Mutational analysis of a minibinder against a TetR-like protein

The target was a TetR-like C-terminal domain-containing protein from Bacillota.

Target sequence: MNVVNYVKQNSYFLNCIYDSVDRDELKRFFYKYFIGITEKIINECADDSNVNLTNDFKYFLCNFYTEALTGMLIDLFQNPDKYNQNTMFGYFSIILKSSLPDVIQAQQK

Starting binder sequence: NLSRETRIYIHLYYAIYFAIQTNAEYAIASGDEKLKERVKKLAKALLEHVEEQYKEEPSEETKELIEDLKKVIKELN

Here is the predicted structure of the unmutated complex.
Amino acid sequence: MNVVNYVKQNSYFLNCIYDSVDRDELKRFFYKYFIGITEKIINECADDSNVNLTNDFKYFLCNFYTEALTGMLIDLFQNPDKYNQNTMFGYFSIILKSSLPDVIQAQQK
Amino acid sequence: NLSRETRIYIHLYYAIYFAIQTNAEYAIASGDEKLKERVKKLAKALLEHVEEQYKEEPSEETKELIEDLKKVIKELN
Repeated sequence: MNVVNYVKQNSYFLNCIYDSVDRDELKRFFYKYFIGITEKIINECADDSNVNLTNDFKYFLCNFYTEALTGMLIDLFQNPDKYNQNTMFGYFSIILKSSLPDVIQAQQK
Repeated sequence: NLSRETRIYIHLYYAIYFAIQTNAEYAIASGDEKLKERVKKLAKALLEHVEEQYKEEPSEETKELIEDLKKVIKELN
């Protein structure tokens, strides 16, 4: 399902969330979408490294990165003066690109 | 055929684009001009990153995302 269609299908719910300033529901909405993306990143990284992650570690990593991504993106829109927008996207990419392969390898016995 | 680094960038770009599109839909529906300008600024920043990545390693995914970002920026004008 593409992004535009997914967002439009939830527009009534999203309008309610934003109108009521319900941060917990907004977090849950983004988390639900982002968990799939982070799982895909982690799976592809493990495959490239020929590492089989334990289910427990994979669950932890997926939730760890999804919490970070969700919180930072919501905060970016709600507190834009807190961040340098031109560099923030690059910093998150650096963290994933440079650290995730090492974290996955470190699980390997 | 895409490098691991480029695949990670593409996934992250789509997560950020999802957040942009979500906020854009609300900003347009509500007429919130301050949010429109915030979302547009972020969309332009992401577009710059995606265009640079496209130059380094072209892909259909980044090409499509460039077009999607240009579209949402236009809708926010």

All structures and changes in binding described here were computed, and none was measured.

For the variant carrying E5K, F18Y and V39I, predicted affinity declined sharply, and no reliable complex emerged. In the binder's first helix, Glu5 had rested against target Lys97, and Phe18 had occupied a pocket formed by target Val3, Tyr6, Val7, Phe29, Phe30, Tyr33 and Phe34. Val39, in its second helix, had touched target Phe77. A lysine facing a lysine, or a hydroxyl in an oily pocket, could have been costly, but the effects could not be separated.

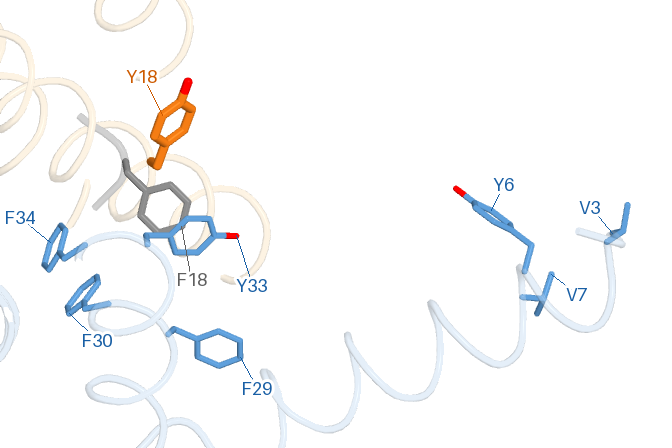
F18Y amid target Val3, Tyr6, Val7, Phe29, Phe30, Tyr33 and Phe34, with the old side chain gray, the new one orange and target residues blue. Only one of the repeated predictions is pictured each time, with dashes for its possible hydrogen bonds; the discussion ignores those that don't recur across predictions.

The effect of R7Y on predicted binding was strongly detrimental. Binder Arg7 had formed salt bridges with target Glu44 and Asp48, and the variant could not be placed with confidence. Uncharged tyrosine cannot form such bridges, suggesting that this acidic patch needed a positive partner.

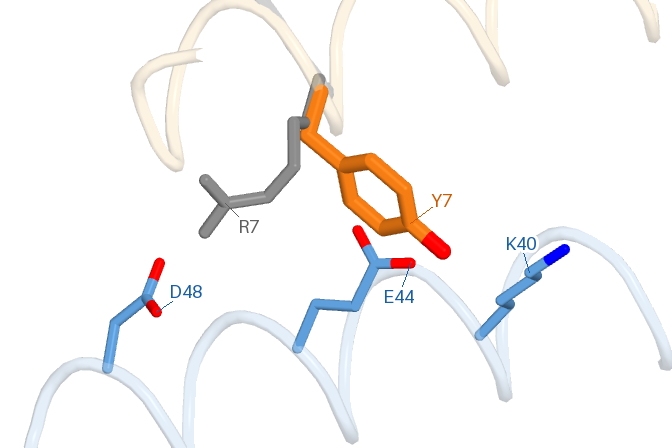
R7Y near target Lys40, Glu44 and Asp48, with the variant laid onto the parent's pose.

When N23P was introduced into the parent sequence, modelled binding was greatly weakened, leaving the docking uncertain. Binder Asn23 had hydrogen-bonded to target Tyr18 and touched Phe77. Proline cannot replace that bond and, lacking a backbone amide hydrogen, probably disturbed the first helix as well.

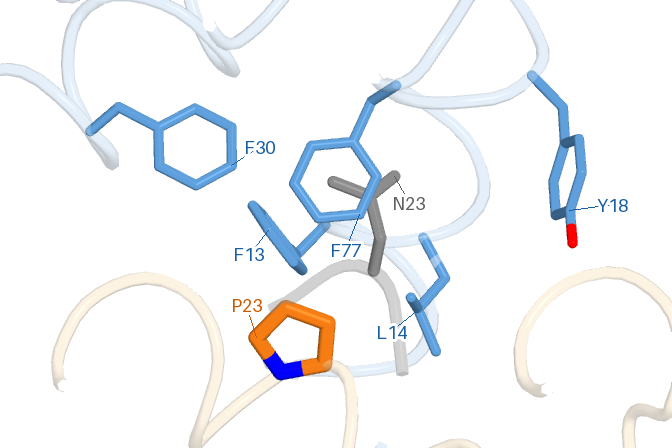
N23P with target Phe13, Leu14, Tyr18, Phe30 and Phe77.

Given T22V, the variant was expected to surpass the parent sequence in binding, and it became the new parent. Binder Thr22 had lain against target Leu14, Tyr18 and Phe30; valine kept these neighbors and added Val7. Exchanging a hydroxyl for a methyl group preserves the branched shape, so the gain probably came from a better match to nonpolar surroundings.

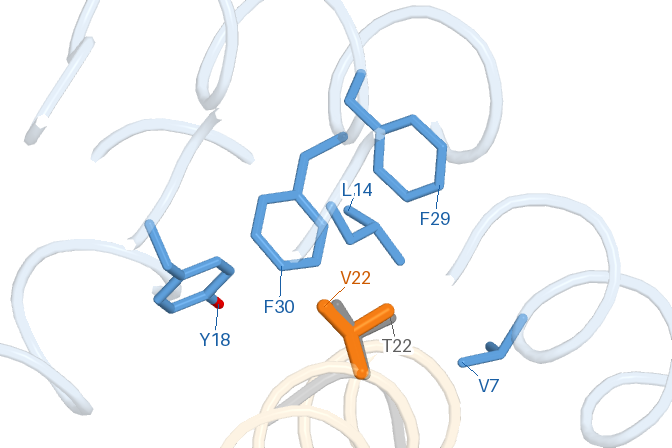
T22V with target Val7, Leu14, Tyr18, Phe29 and Phe30.

With I8D, E25D and Y26F, predicted binding deteriorated severely, and no dependable binding mode was found. Binder Ile8 had contacted target Leu96, Glu25 had paired with target Lys8, and Tyr26 had hydrogen-bonded to target Asp19. The mutations put a charge where a hydrophobic contact had been, shortened the acid and removed the bonding hydroxyl, and any of these may have contributed.

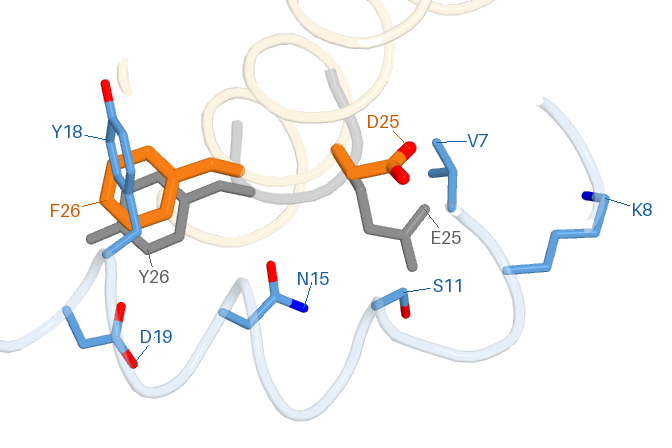
Y26F and E25D with target Val7, Lys8, Ser11, Asn15, Tyr18 and Asp19.

For the F18L, Q21M and V22M variant, computed affinity fell steeply, with no trustworthy structure of the complex. Binder Phe18 had filled the aromatic pocket, Gln21 had covered target Val3, Val4 and Val7, and Val22 had sat beside target Leu14. All the replacements were hydrophobic, which suggested that shape mattered here as well as oiliness.

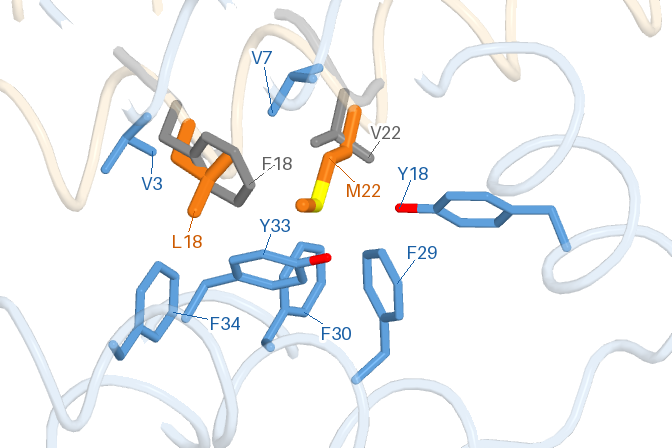
F18L and V22M with target Val3, Val7, Tyr18, Phe29, Phe30, Tyr33 and Phe34.

The joint effect of E5D, A19L and A29E on predicted binding was favorable, and all three were carried forward. Binder Asp5 preserved the salt bridge with target Lys97. Leu19 retained the alanine's contacts with target Phe30 and Phe77 and extended to Leu73 and Ile74. Binder Glu29 hydrogen-bonded to target Asn15, which alanine had only grazed. Fuller packing and the new bond plausibly outweighed losses elsewhere, including the salt bridge from binder Arg4 to target Asp48.

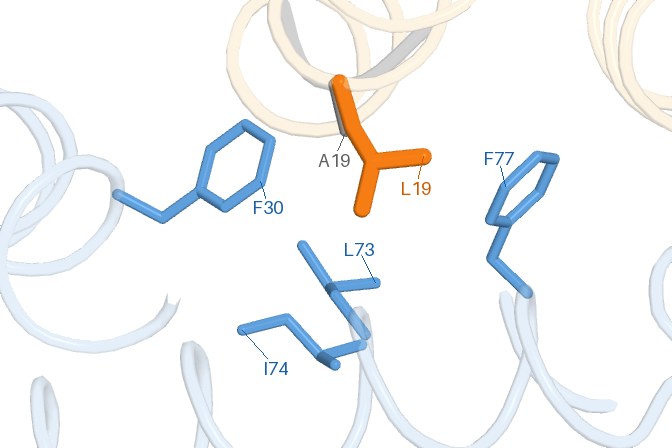
A19L with target Phe30, Leu73, Ile74 and Phe77.

When E25D, L42K and H49N were introduced together, predicted binding was much weakened, and the binder's position became unclear. Binder Glu25 had touched target Val7 and Lys8. In the second helix, Leu42 had lain against target Phe77, Gln85 and Phe89, and His49 against Asn86 and Phe89. A charged lysine between aromatic rings was a likely liability, although it was not tested alone.

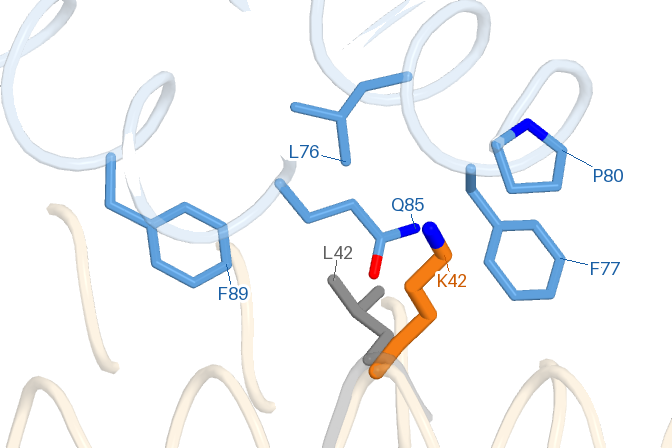
L42K near target Leu76, Phe77, Pro80, Gln85 and Phe89, with the variant laid onto the parent's pose.

Given H11D and Y26L, the variant was expected to fall far short of the parent sequence. Binder His11 had hydrogen-bonded to target Glu44. Aspartate gained a salt bridge with target Lys40 but placed its negative charge close to Glu44. Binder Leu26 contacted target Leu14, Asn15 and Tyr18, yet lacked the tyrosine's bond to Asp19. The new ion pair apparently could not offset the repulsion and lost hydrogen bonds.

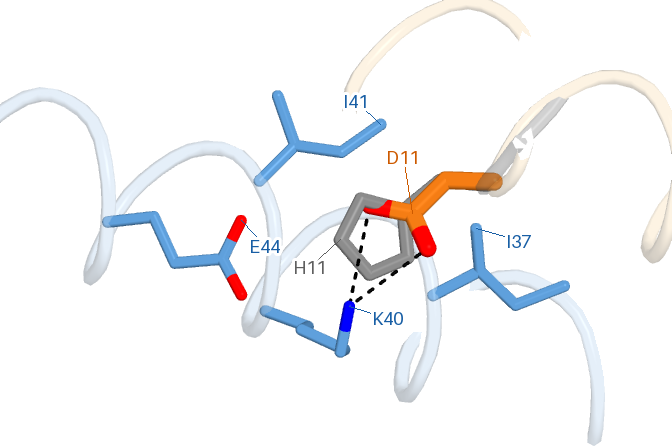
H11D with target Ile37, Lys40, Ile41 and Glu44.

With F18E, Y26F and E48D, modelled binding worsened greatly. Binder Glu18 hydrogen-bonded to target Tyr33 but gave up the phenylalanine's extensive packing. Binder Phe26 lost the tyrosine's contacts with target Tyr18 and Asp19 while reaching Leu14. Binder residue 48 only brushed target Asn86 in either form. Replacing the ring in the hydrophobic pocket with a charge was probably a major cost.

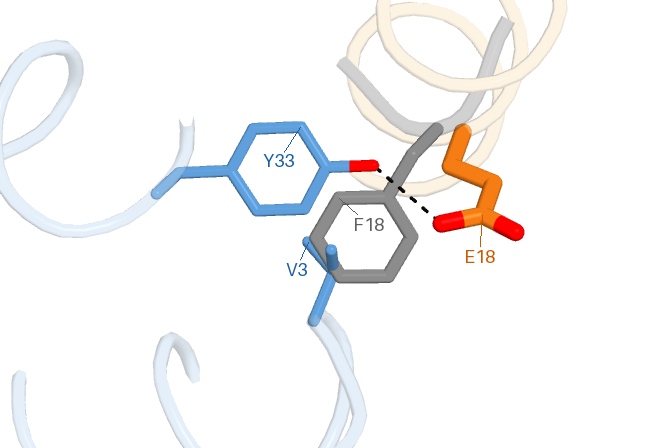
F18E with target Val3 and Tyr33, the old binder laid onto the new pose.

For the I16Y and V39F variant, predicted affinity declined. Binder Tyr16 kept the isoleucine's contacts with target Leu73 and Phe89 and added a hydrogen bond to the Phe89 backbone, while binder Phe39, like valine, touched target Phe77. However, binder Arg38 and Ala45 lost contacts. The larger rings may have displaced the second helix, though gains elsewhere left the cause uncertain.

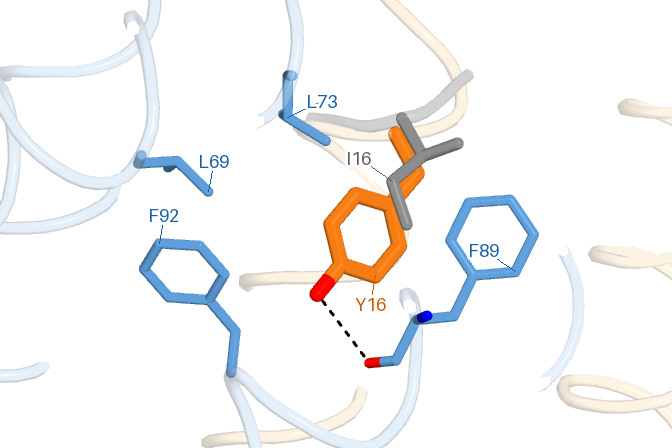
I16Y with target Leu69, Leu73, Phe89 and Phe92.

The effect of E48Q on computed binding was essentially neutral, and the parent sequence was retained. Both glutamate and glutamine at this second-helix position of the binder made only glancing contact with target Asn86, so the charge presumably contributed little.

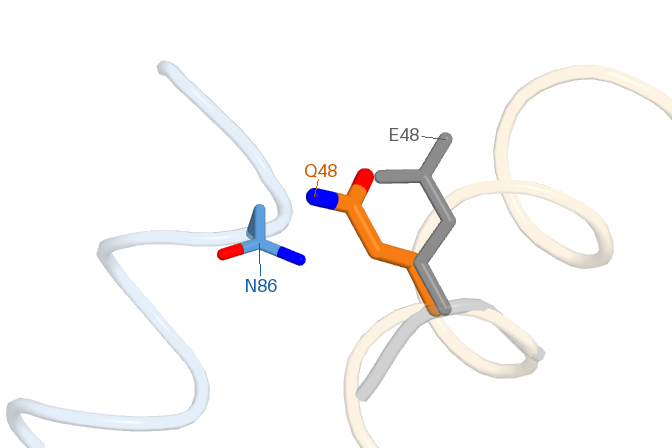
E48Q beside target Asn86.

When R7V, I8L and A15I were introduced, predicted binding was drastically weakened, and no convincing complex formed. Binder Ile8 had touched target Leu96 and Lys97, and Ala15 had faced target Phe34. Valine, like tyrosine earlier, removed the charge with which binder Arg7 engaged target Glu44 and Asp48. That alone might have accounted for the result, leaving the other mutations hard to judge.

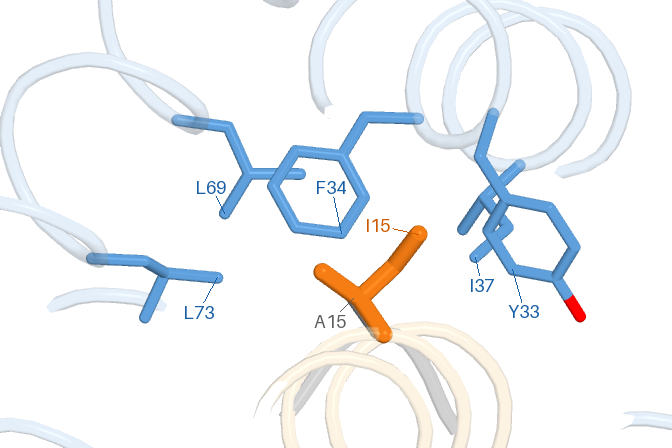
A15I near target Tyr33, Phe34, Ile37, Leu69 and Leu73, with the variant laid onto the parent's pose.

Given V22F, the variant was expected to bind far less well than the parent sequence. The binder's new ring reached target Asn10 and Phe29 but lost the valine's contact with Tyr18, and neighboring binder Asn23 also stopped packing against Tyr18. The site seemed to suit a compact hydrophobic group, with extra bulk disturbing the fit.

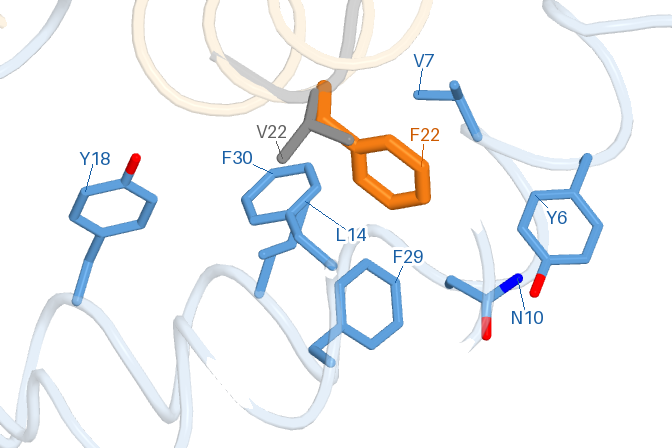
V22F with target Tyr6, Val7, Asn10, Leu14, Tyr18, Phe29 and Phe30.

With V22Q and L42T, predicted binding deteriorated sharply. Binder Gln22 made no consistent contact with the target, and Thr42 hydrogen-bonded to target Gln85 but lost the leucine's contact with Phe89. The binder shifted, and its Phe18 parted from target Val3 and Tyr6. Polar groups at these two hydrophobic sites probably loosened the interface.

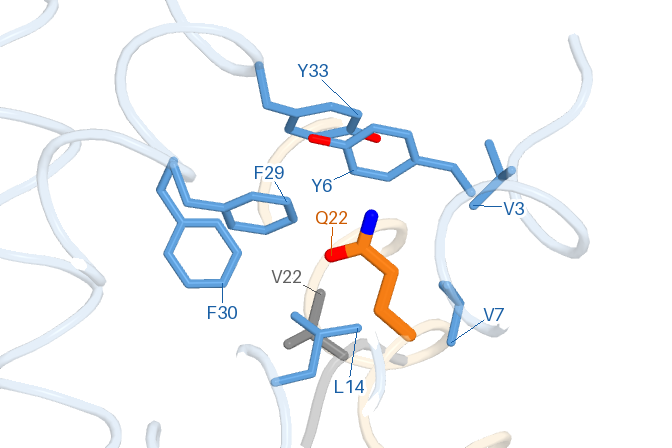
V22Q with target Val3, Tyr6, Val7, Leu14, Phe29, Phe30 and Tyr33.

For the R4K variant, modelled affinity held steady, and the mutation was not kept. Binder Arg4, near the start of the first helix, had by now only skimmed target Cys45, Asp48, Lys97 and Pro101. Lysine leaned against Asp48 and conserved the charge, apparently changing little at this edge of the interface.

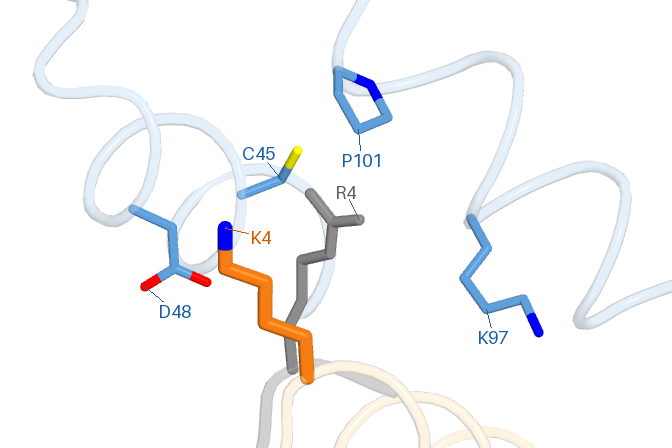
R4K with target Cys45, Asp48, Lys97 and Pro101.

The effect of A15M and Y17R on predicted binding was favorable, and this variant became the parent sequence. Binder Ala15 had touched only target Phe34, whereas methionine also reached Ile37, Thr38, Leu69 and Leu73. Binder Arg17 contacted target Val3, as tyrosine had. Elsewhere, binder Lys41 gained a hydrogen bond to the backbone of target Pro80. The flexible methionine probably filled vacant hydrophobic space, although its contribution was not isolated.

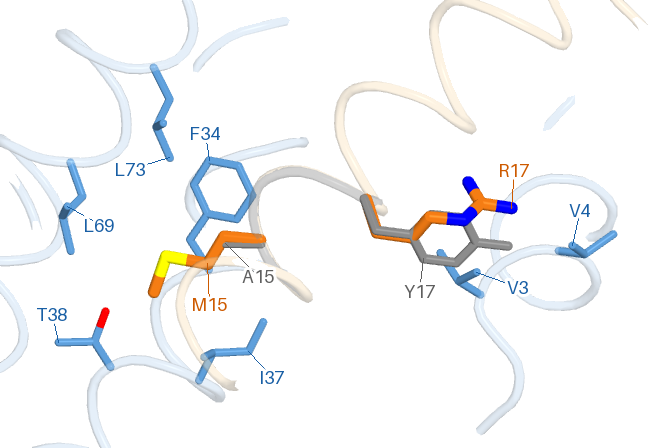
A15M and Y17R with target Val3, Val4, Phe34, Ile37, Thr38, Leu69 and Leu73.

When H11F and R38T were introduced, computed binding was weakened. Binder Phe11 kept the histidine's packing against target Ile37, Lys40, Ile41 and Glu44 but could not hydrogen-bond to Glu44. Binder Thr38 still touched target Phe77 and Pro80, while nearby binder Lys41 lost its salt bridge with target Asp81. The missing polar interactions offered a plausible explanation.

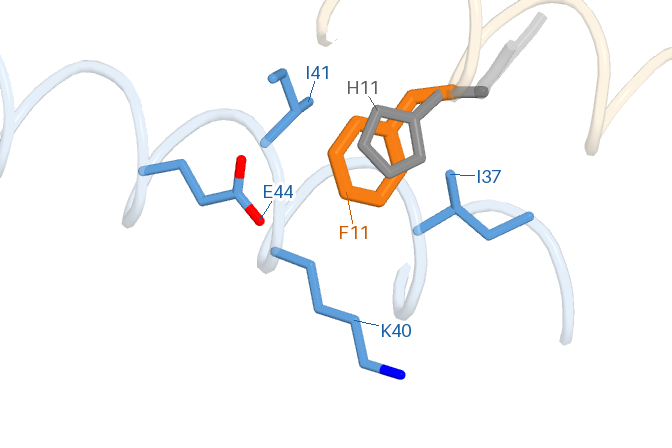
H11F with target Ile37, Lys40, Ile41 and Glu44.

Given L19G, the variant was expected to fall short of the parent sequence. Binder Leu19 had nestled against target Phe30, Leu73 and Phe77, whereas glycine scarcely met the two rings. Removing the side chain probably left a cavity, and glycine also tends to destabilize helices.

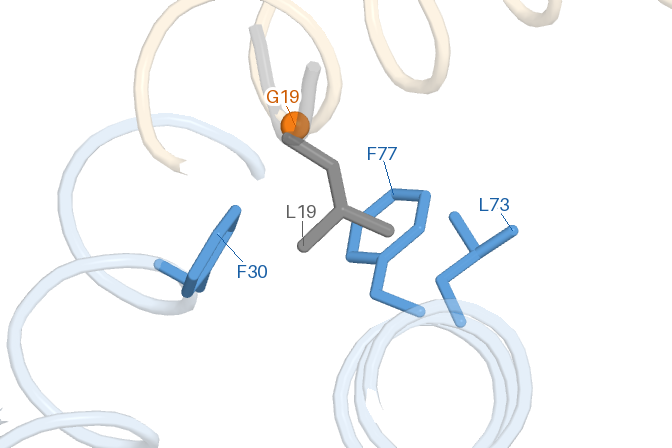
L19G with target Phe30, Leu73 and Phe77.

The best design combined T22V, E5D, A19L, A29E, A15M and Y17R. It was predicted to bind far better than the starting design, with a confidently modelled interface.

Final binder sequence: NLSRDTRIYIHLYYMIRFLIQVNAEYAIESGDEKLKERVKKLAKALLEHVEEQYKEEPSEETKELIEDLKKVIKELN

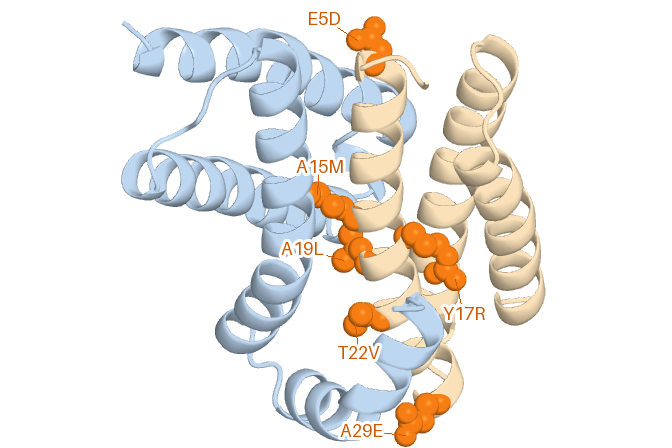
The final complex, with the target pale blue, the binder pale orange and side chains that differ from the start as orange spheres.

The predictions favored a hydrophobic center on the binder's first helix, with each side chain sized to its site: aromatic Phe18 in the pocket around target Phe29, Phe30 and Tyr33, flexible Met15 reaching target Ile37 and Leu69, Leu19 against target Leu73 and Phe77, and compact Val22 beside target Leu14. Binder Ile16 and the second helix's Val39 and Leu42 extended this aliphatic surface over target Phe77 and Phe89.

Around that center, the predictions favored complementary polar groups. Binder Arg7 supplied positive charge to target Glu44 and Asp48, and His11 hydrogen-bonded to Glu44. Binder Asp5 and Glu25 paired with target Lys97 and Lys8, while binder Asn23, Tyr26 and Glu29 hydrogen-bonded to target Tyr18, Asp19 and Asn15, respectively. Binder positions 4 and 48 tolerated conservative changes.

Single mutations argued against losing the charge at binder position 7, or placing glycine at 19, a bulky ring at 22 or proline at 23. Combined mutations suggested, less conclusively, avoiding charged or polar groups at positions 8, 18, 22 and 42, an acid at 11, larger rings at 16 and 39, and loss of the hydroxyl at 26.